Side-chain preferences of a minibinder against a TPR_2 repeat protein

The site on this tetratricopeptide TPR_2 repeat protein from Nostocales poses a mixed chemical problem. Its helices present aromatic and aliphatic side chains among arginines and acidic residues, so a binder must cover nonpolar surface while accommodating nearby charges. The starting design is a 93-residue minibinder. Every structure and binding effect described here is computed rather than measured.

Target sequence: MEHFPDIERGCQVSEQGTKLQPQLADTWLRHSQVLILARKHREALEALKKAWELLADCGYLQSVPAAFWLGESYRVLKNAKASKRWWEVAAQGCQELRLFNPAMADYWLGRVDVSLGG

Starting binder sequence: MSEVPESFEELLEVAQEVAERAESAAEALREILGYAGQYMLVHGMDDEDAAEVLEFLEKVAAESDEDSAELESLIEDYREIYSDHRLYRALNR

Folding the sequences together gives this model.
């Protein structure tokens, strides 16, 4: 059973999405997810940064999932200072999210709390 | 959320109880989403179990005459945490 060809094709497909619609944050978020699955963590980090920039340009400054995964990507790349900063950004976003969607805020804060050491 | 179900079977029992007692489908979906999210955090959840929860949420929504965007938004919230949970497990395995 070989899974590597499927993963590499997945990366090619998600990369094509970023080329076809480079101004949509969703294409970069999807690409980052596939890159994480492929263990291409430096590339995933760059895709996440691009997604965050596009979300900020649209006034979507408190994207908890994007901030959380930025923190996780920096952790895997052994940058503890950046990972902590991004997890704190995610935690701040959970406070605002809780006003509108308590269940999702509780979920994401739980993720962030584990990463921050609880 | 102080009461996380101890097993997947208990999670489904709680979900059924919530669906029966909730004042609306939206309240039911919101509460079940909370239990499922906490269950994922504490115990994890494999793809088969996560799909079963999704089916349950869709059934609750479909049986409701609350044809509203809120029901669909709550189901999309569950899809979001399911997708992120899968990615988290893949990264940390």

The binder meets the target through helices 2 and 4. From helix 2, L33 and L41 lie along a target stretch running from A103 to R111. Helix 4 runs from target N101 and M104, past W108 and W69, to I36 and V76. All swaps are in the binder, and each variant is built on and compared with the best design so far.

Variant 1. L41I, in helix 2, is predicted to improve binding. Leucine touches target Y107, G110 and R111, whereas isoleucine keeps only Y107 and G110. Elsewhere, binder Q38 gains a hydrogen bond to the backbone of target D106, and binder E80 loses one to target W108. The β-branched side chain may let the helix settle more comfortably against the target. The swap is carried forward.

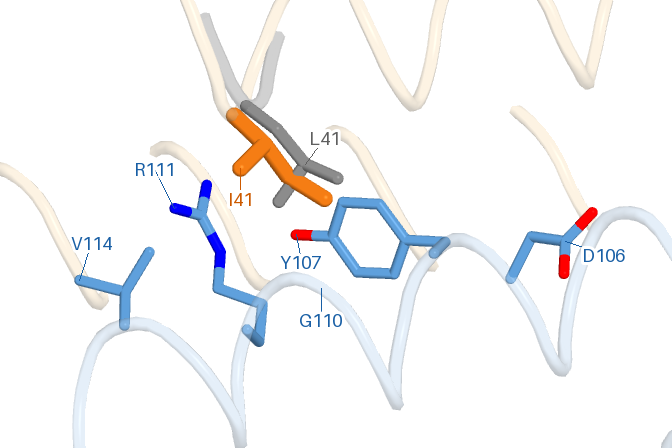
L41I near target Y107, G110 and R111, with the old side chain in gray, the new one in orange and target residues in blue. Each close-up shows one of several predicted models, with close polar atoms joined by dashes; the text counts only contacts that most of the models share.

Variant 2. The calculation disfavors L91Y, near the end of helix 4. Leucine rests against target W69 and V76. Tyrosine also reaches I36, H41 and E72 and hydrogen bonds to the backbone of E72 and S73, while binder L33 loses touch with target M104. The ring may be too bulky to fit without disturbing the rest of the interface.

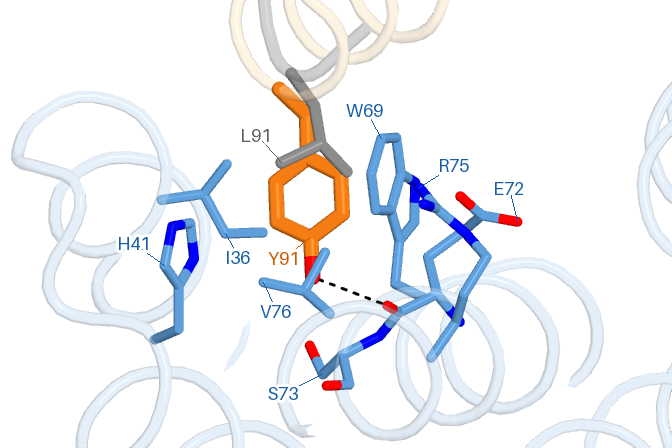
L91Y among target I36, H41, W69, E72, S73 and V76.

Variant 3. S83T and Y88F, both in helix 4, are together predicted to impair binding. S83 has no consistent partner, and threonine only grazes target Q33. Y88 lies against target F68, W69 and R111; phenylalanine loses F68, and binder L87 loses target I36. Thinner nonpolar packing may be the cause, but this variant cannot separate the swaps.

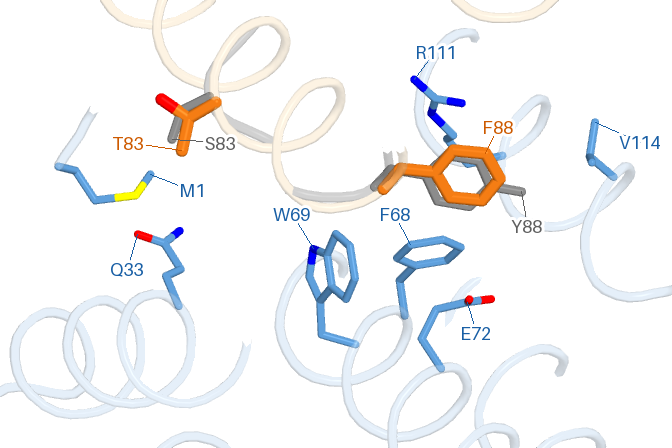
Y88F and S83T with target Q33, F68, W69 and R111.

Variant 4. M40Y, in helix 2, is strongly disfavored by the calculation. Methionine only brushes target R111, and with tyrosine the complex cannot be modelled reliably. A rigid ring may not fit where a flexible chain does.

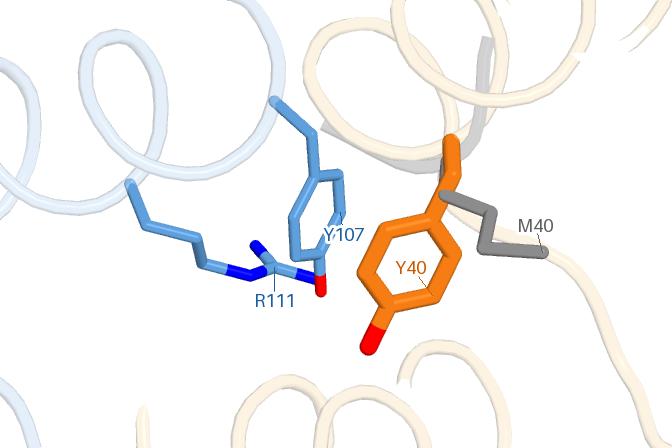
M40Y laid onto the earlier design's pose, beside target Y107 and R111.

Variant 5. Combining D77W with Y88F in helix 4 is predicted to impair binding severely. Tryptophan keeps the aspartate's contact with target M104 but loses its hydrogen bond to N101, while F88 retains the tyrosine's partners. The binder shifts, breaking hydrogen bonds from D84 to target W69 and from the A90 backbone to target R39, and parting L87 from target I36. The bulky indole is a plausible cause, though it is not tested alone.

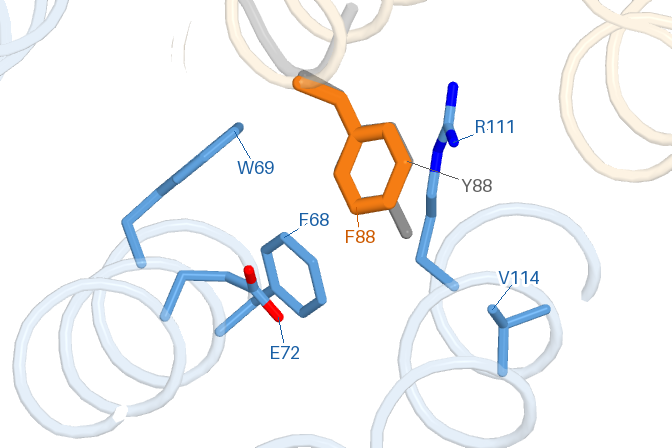
Y88F with target F68, W69 and R111.

Variant 6. The calculation strongly disfavors L91W in helix 4. Beyond leucine's partners, target W69 and V76, tryptophan touches I36, H41, E72 and S73. It hydrogen bonds to E72 and, through its backbone, to R39. These added contacts do not explain the result, although crowding would fit both this swap and L91Y.

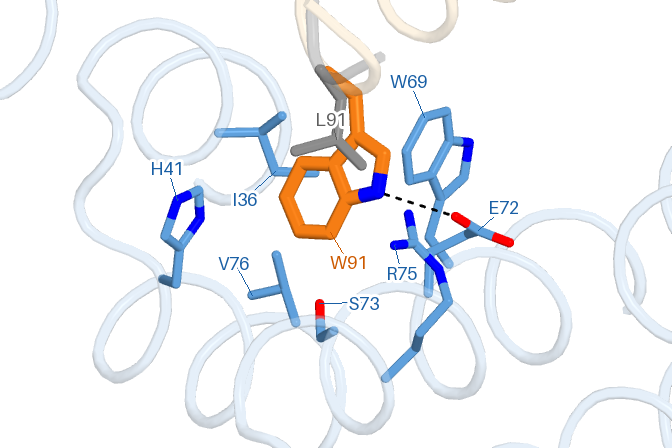
L91W among target I36, H41, W69, E72, S73 and V76.

Variant 7. Pairing G37L in helix 2 with L91W is predicted to impair binding greatly. Glycine scarcely meets target Y107, whereas leucine contacts both A103 and Y107. W91 again spreads across its site and hydrogen bonds to target E72. Binder L33 loses target M104, and Q38 loses its bond to target D106. Since L91W alone is strongly disfavored, G37L offers no rescue, and its own effect is unknown.

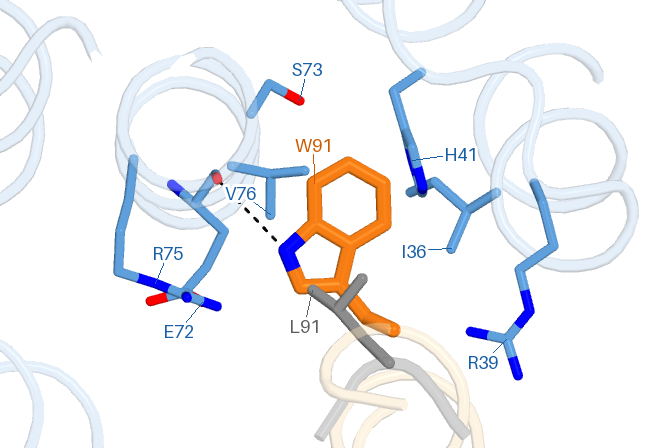
L91W with target I36, R39, H41, E72 and V76.

Variant 8. I81L with L87M, both in helix 4, is disfavored by the calculation. Position 81 still meets target M104 and Y107, position 87 still meets target Q33, I36, L37 and W69, and binder L91 gains target E72. Both swaps preserve nonpolar character, and the contacts reveal neither the cause nor which swap is responsible.

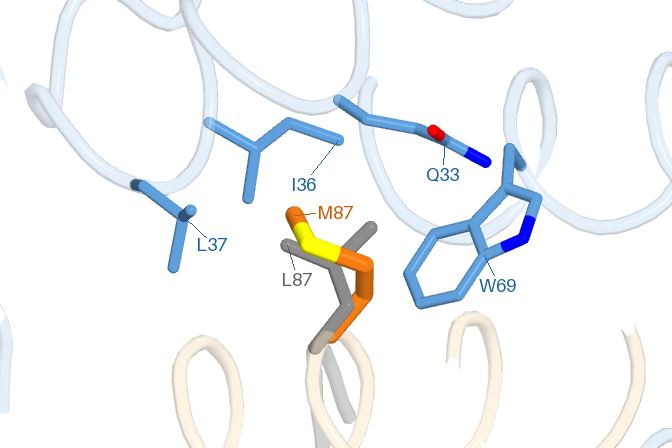
L87M against target Q33, I36, L37 and W69.

Variant 9. L87F, in helix 4, is predicted to impair binding. Phenylalanine keeps target Q33, L37 and W69 but gives up I36. Binder L91 gains target E72, while L33 loses target M104 and the A90 backbone loses its hydrogen bond to target R39. The flat ring probably matches this patch less well than branched leucine.

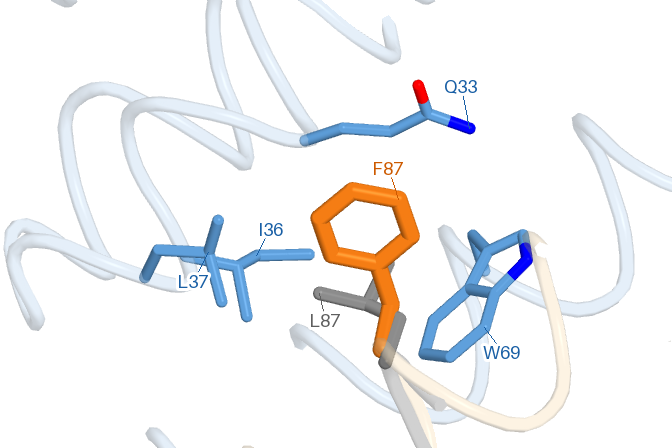
L87F against target Q33, I36, L37 and W69.

Variant 10. The calculation disfavors L91E in helix 4. Glutamate keeps leucine's contact with target V76, trades W69 for I36, and brings a negative charge close to target E72. Binder L33 also loses target M104. Charge repulsion and a carboxylate in nonpolar surroundings are likely costs.

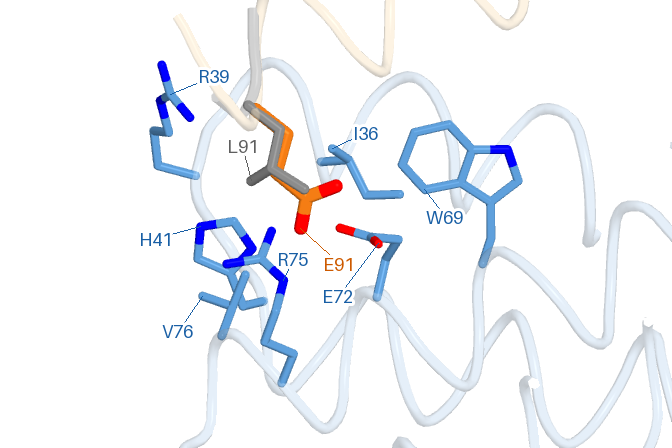
L91E near target I36, W69, E72 and V76.

Variant 11. Together, I81Q and A90T in helix 4 are predicted to impair binding sharply. Beforehand, I81 covers target M104 and Y107, and the A90 backbone hydrogen bonds to target R39. Afterward, the binder has no dependable placement. A polar amide may suit that nonpolar patch poorly, and threonine may unsettle the helix end, but neither swap is isolated.

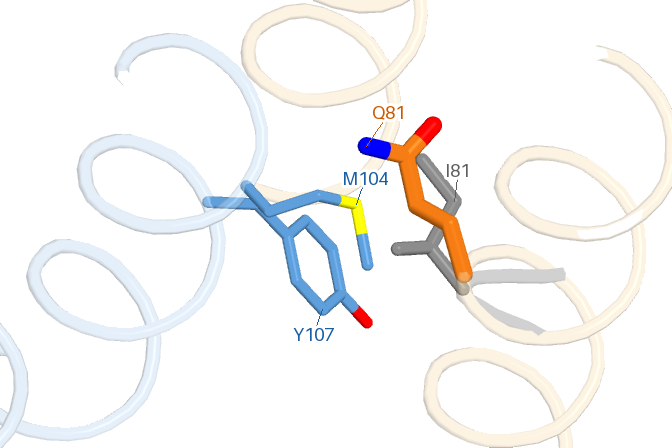
I81Q laid onto the earlier design's pose, beside target M104 and Y107.

Variant 12. On its own, Y88F in helix 4 is disfavored by the calculation. The ring still meets target F68, W69 and R111, so the contacts leave the penalty unexplained. The missing hydroxyl may suit the polar surroundings of R111. This swap could account for variant 3, while the larger drop in variant 5 suggests an added cost from D77W.

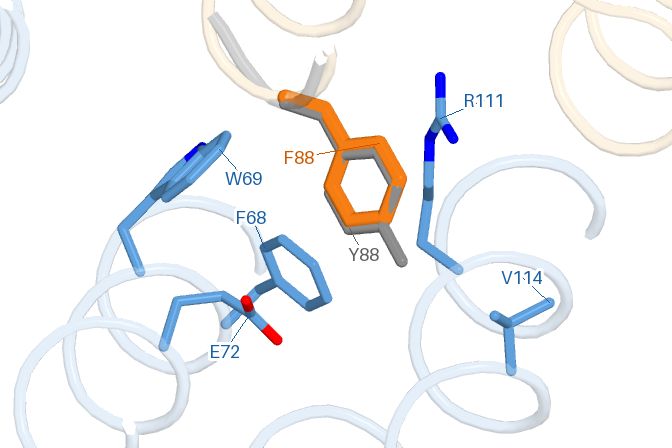
Y88F with target F68, W69, E72 and R111.

Variant 13. I81M with D84N, both in helix 4, is favored by the calculation. Methionine keeps isoleucine's contacts with target M104 and Y107. Asparagine, like aspartate, hydrogen bonds to target W69 and lies against W108. Binder M40 gains target Y107 and L91 gains target E72, while L33 loses target M104. A flexible chain may fit better at 81, and a neutral amide may be easier to bury beside tryptophans, but the credit cannot be divided. Both swaps are carried forward.

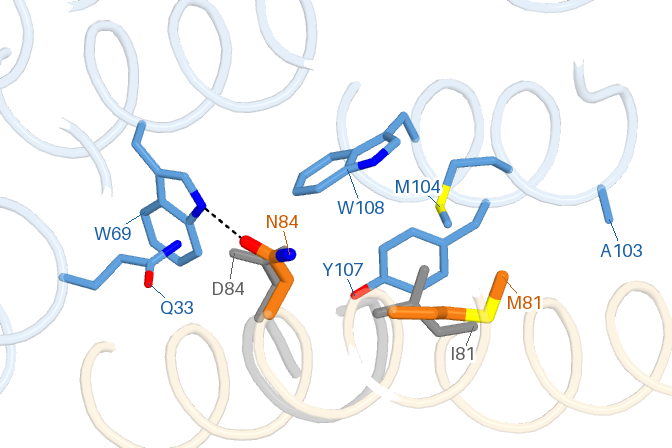
D84N and I81M with target W69, M104, Y107 and W108.

Variant 14. L33Y in helix 2 with L87Y in helix 4 is predicted to impair binding severely. L33 touches target A103, and L87 sits against target Q33, I36, L37 and W69. With both tyrosines, no trustworthy complex emerges. A poorly fitting ring at 87 would agree with L87F, although L33Y may also contribute.

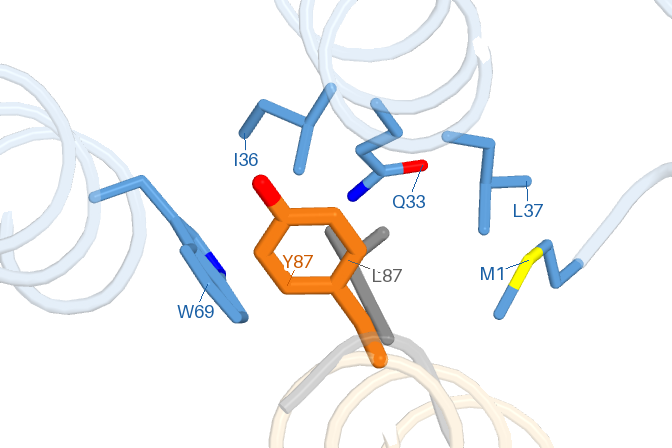
L87Y laid onto the earlier design's pose, near target Q33, I36, L37 and W69.

Variant 15. G34W in helix 2 with R86N in helix 4 leaves predicted binding essentially unchanged. Glycine only skims target A103, whereas tryptophan lies against A103 and D106 and hydrogen bonds to D106. Asparagine gives up arginine's faint contact with target M1. The swaps may each matter little or may offset one another, and neither is kept.

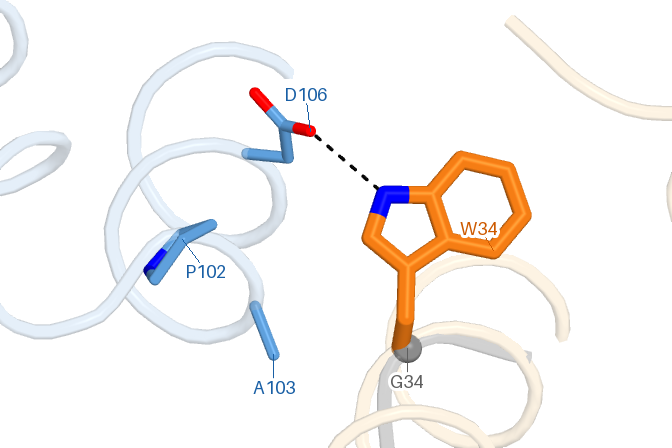
G34W beside target P102, A103 and D106.

Variant 16. I41V, in helix 2, makes little difference to predicted binding. Valine keeps isoleucine's contacts with target Y107 and G110, suggesting that β-branching matters more here than the extra carbon. Isoleucine stays.

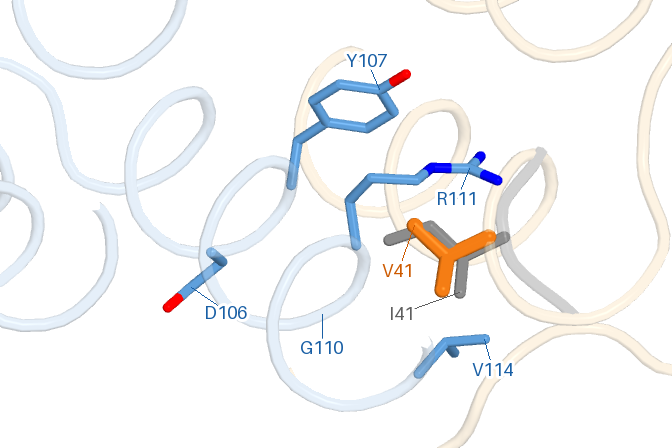
I41V beside target Y107 and G110.

Variant 17. The calculation disfavors H85W in helix 4. Histidine hydrogen bonds to target R111, whereas tryptophan only grazes R111 and Y107. The backbone of binder M81 gains a hydrogen bond to target Y107, and L91 loses target E72. The indole lacks histidine's accepting nitrogen, which probably explains the lost bond and the penalty.

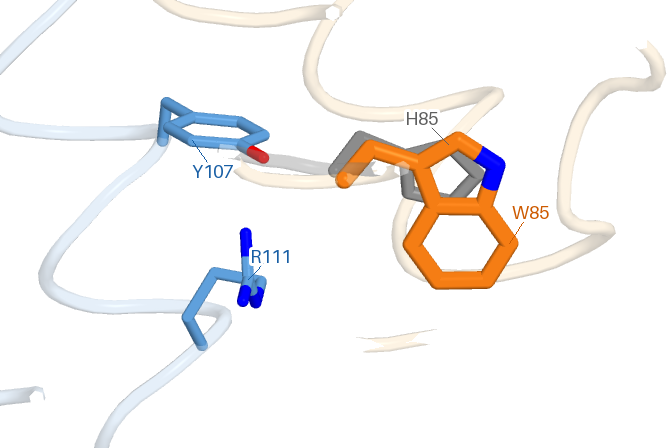
H85W near target Y107 and R111.

The best design overall is variant 13, which carries L41I, I81M and D84N. It is predicted to bind better than the starting design, and its interface is modelled with confidence.

Final binder sequence: MSEVPESFEELLEVAQEVAERAESAAEALREILGYAGQYMIVHGMDDEDAAEVLEFLEKVAAESDEDSAELESLIEDYREMYSNHRLYRALNR

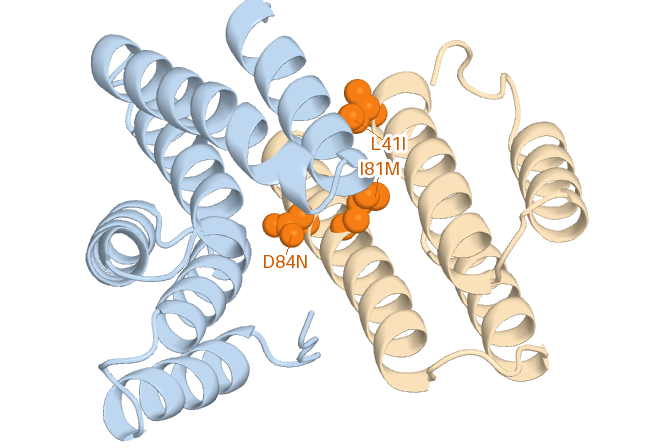
The whole final complex, with the target in pale blue, the binder in pale orange and side chains that differ from the start as orange spheres.

Against this target, the predictions favor an interface carried by binder helix 4 and supported by helix 2. They favor leucine at 87 and 91 for the patch around target I36, L37, W69 and V76, and tyrosine at 88 against target F68, W69 and R111. Position 41 suits isoleucine or valine beside target Y107 and G110. Methionine at 81, over target M104 and Y107, is favored as a pair with asparagine at 84, by target W69 and W108. Histidine at 85 supplies a hydrogen bond to target R111, and the best design also retains those from D77, Q38, N92 and the A90 backbone to target N101, D106, R75 and R39, respectively.

The predictions argue against the aromatic swaps tried at 40, 85, 87 and 91, an acid at 91 near target E72, and removal of the Y88 hydroxyl. Tryptophan at 77 and glutamine at 81 are suspect, though each appears only with another swap. Overall, the calculation favors modest changes in shape and polarity over larger side chains that simply add contacts.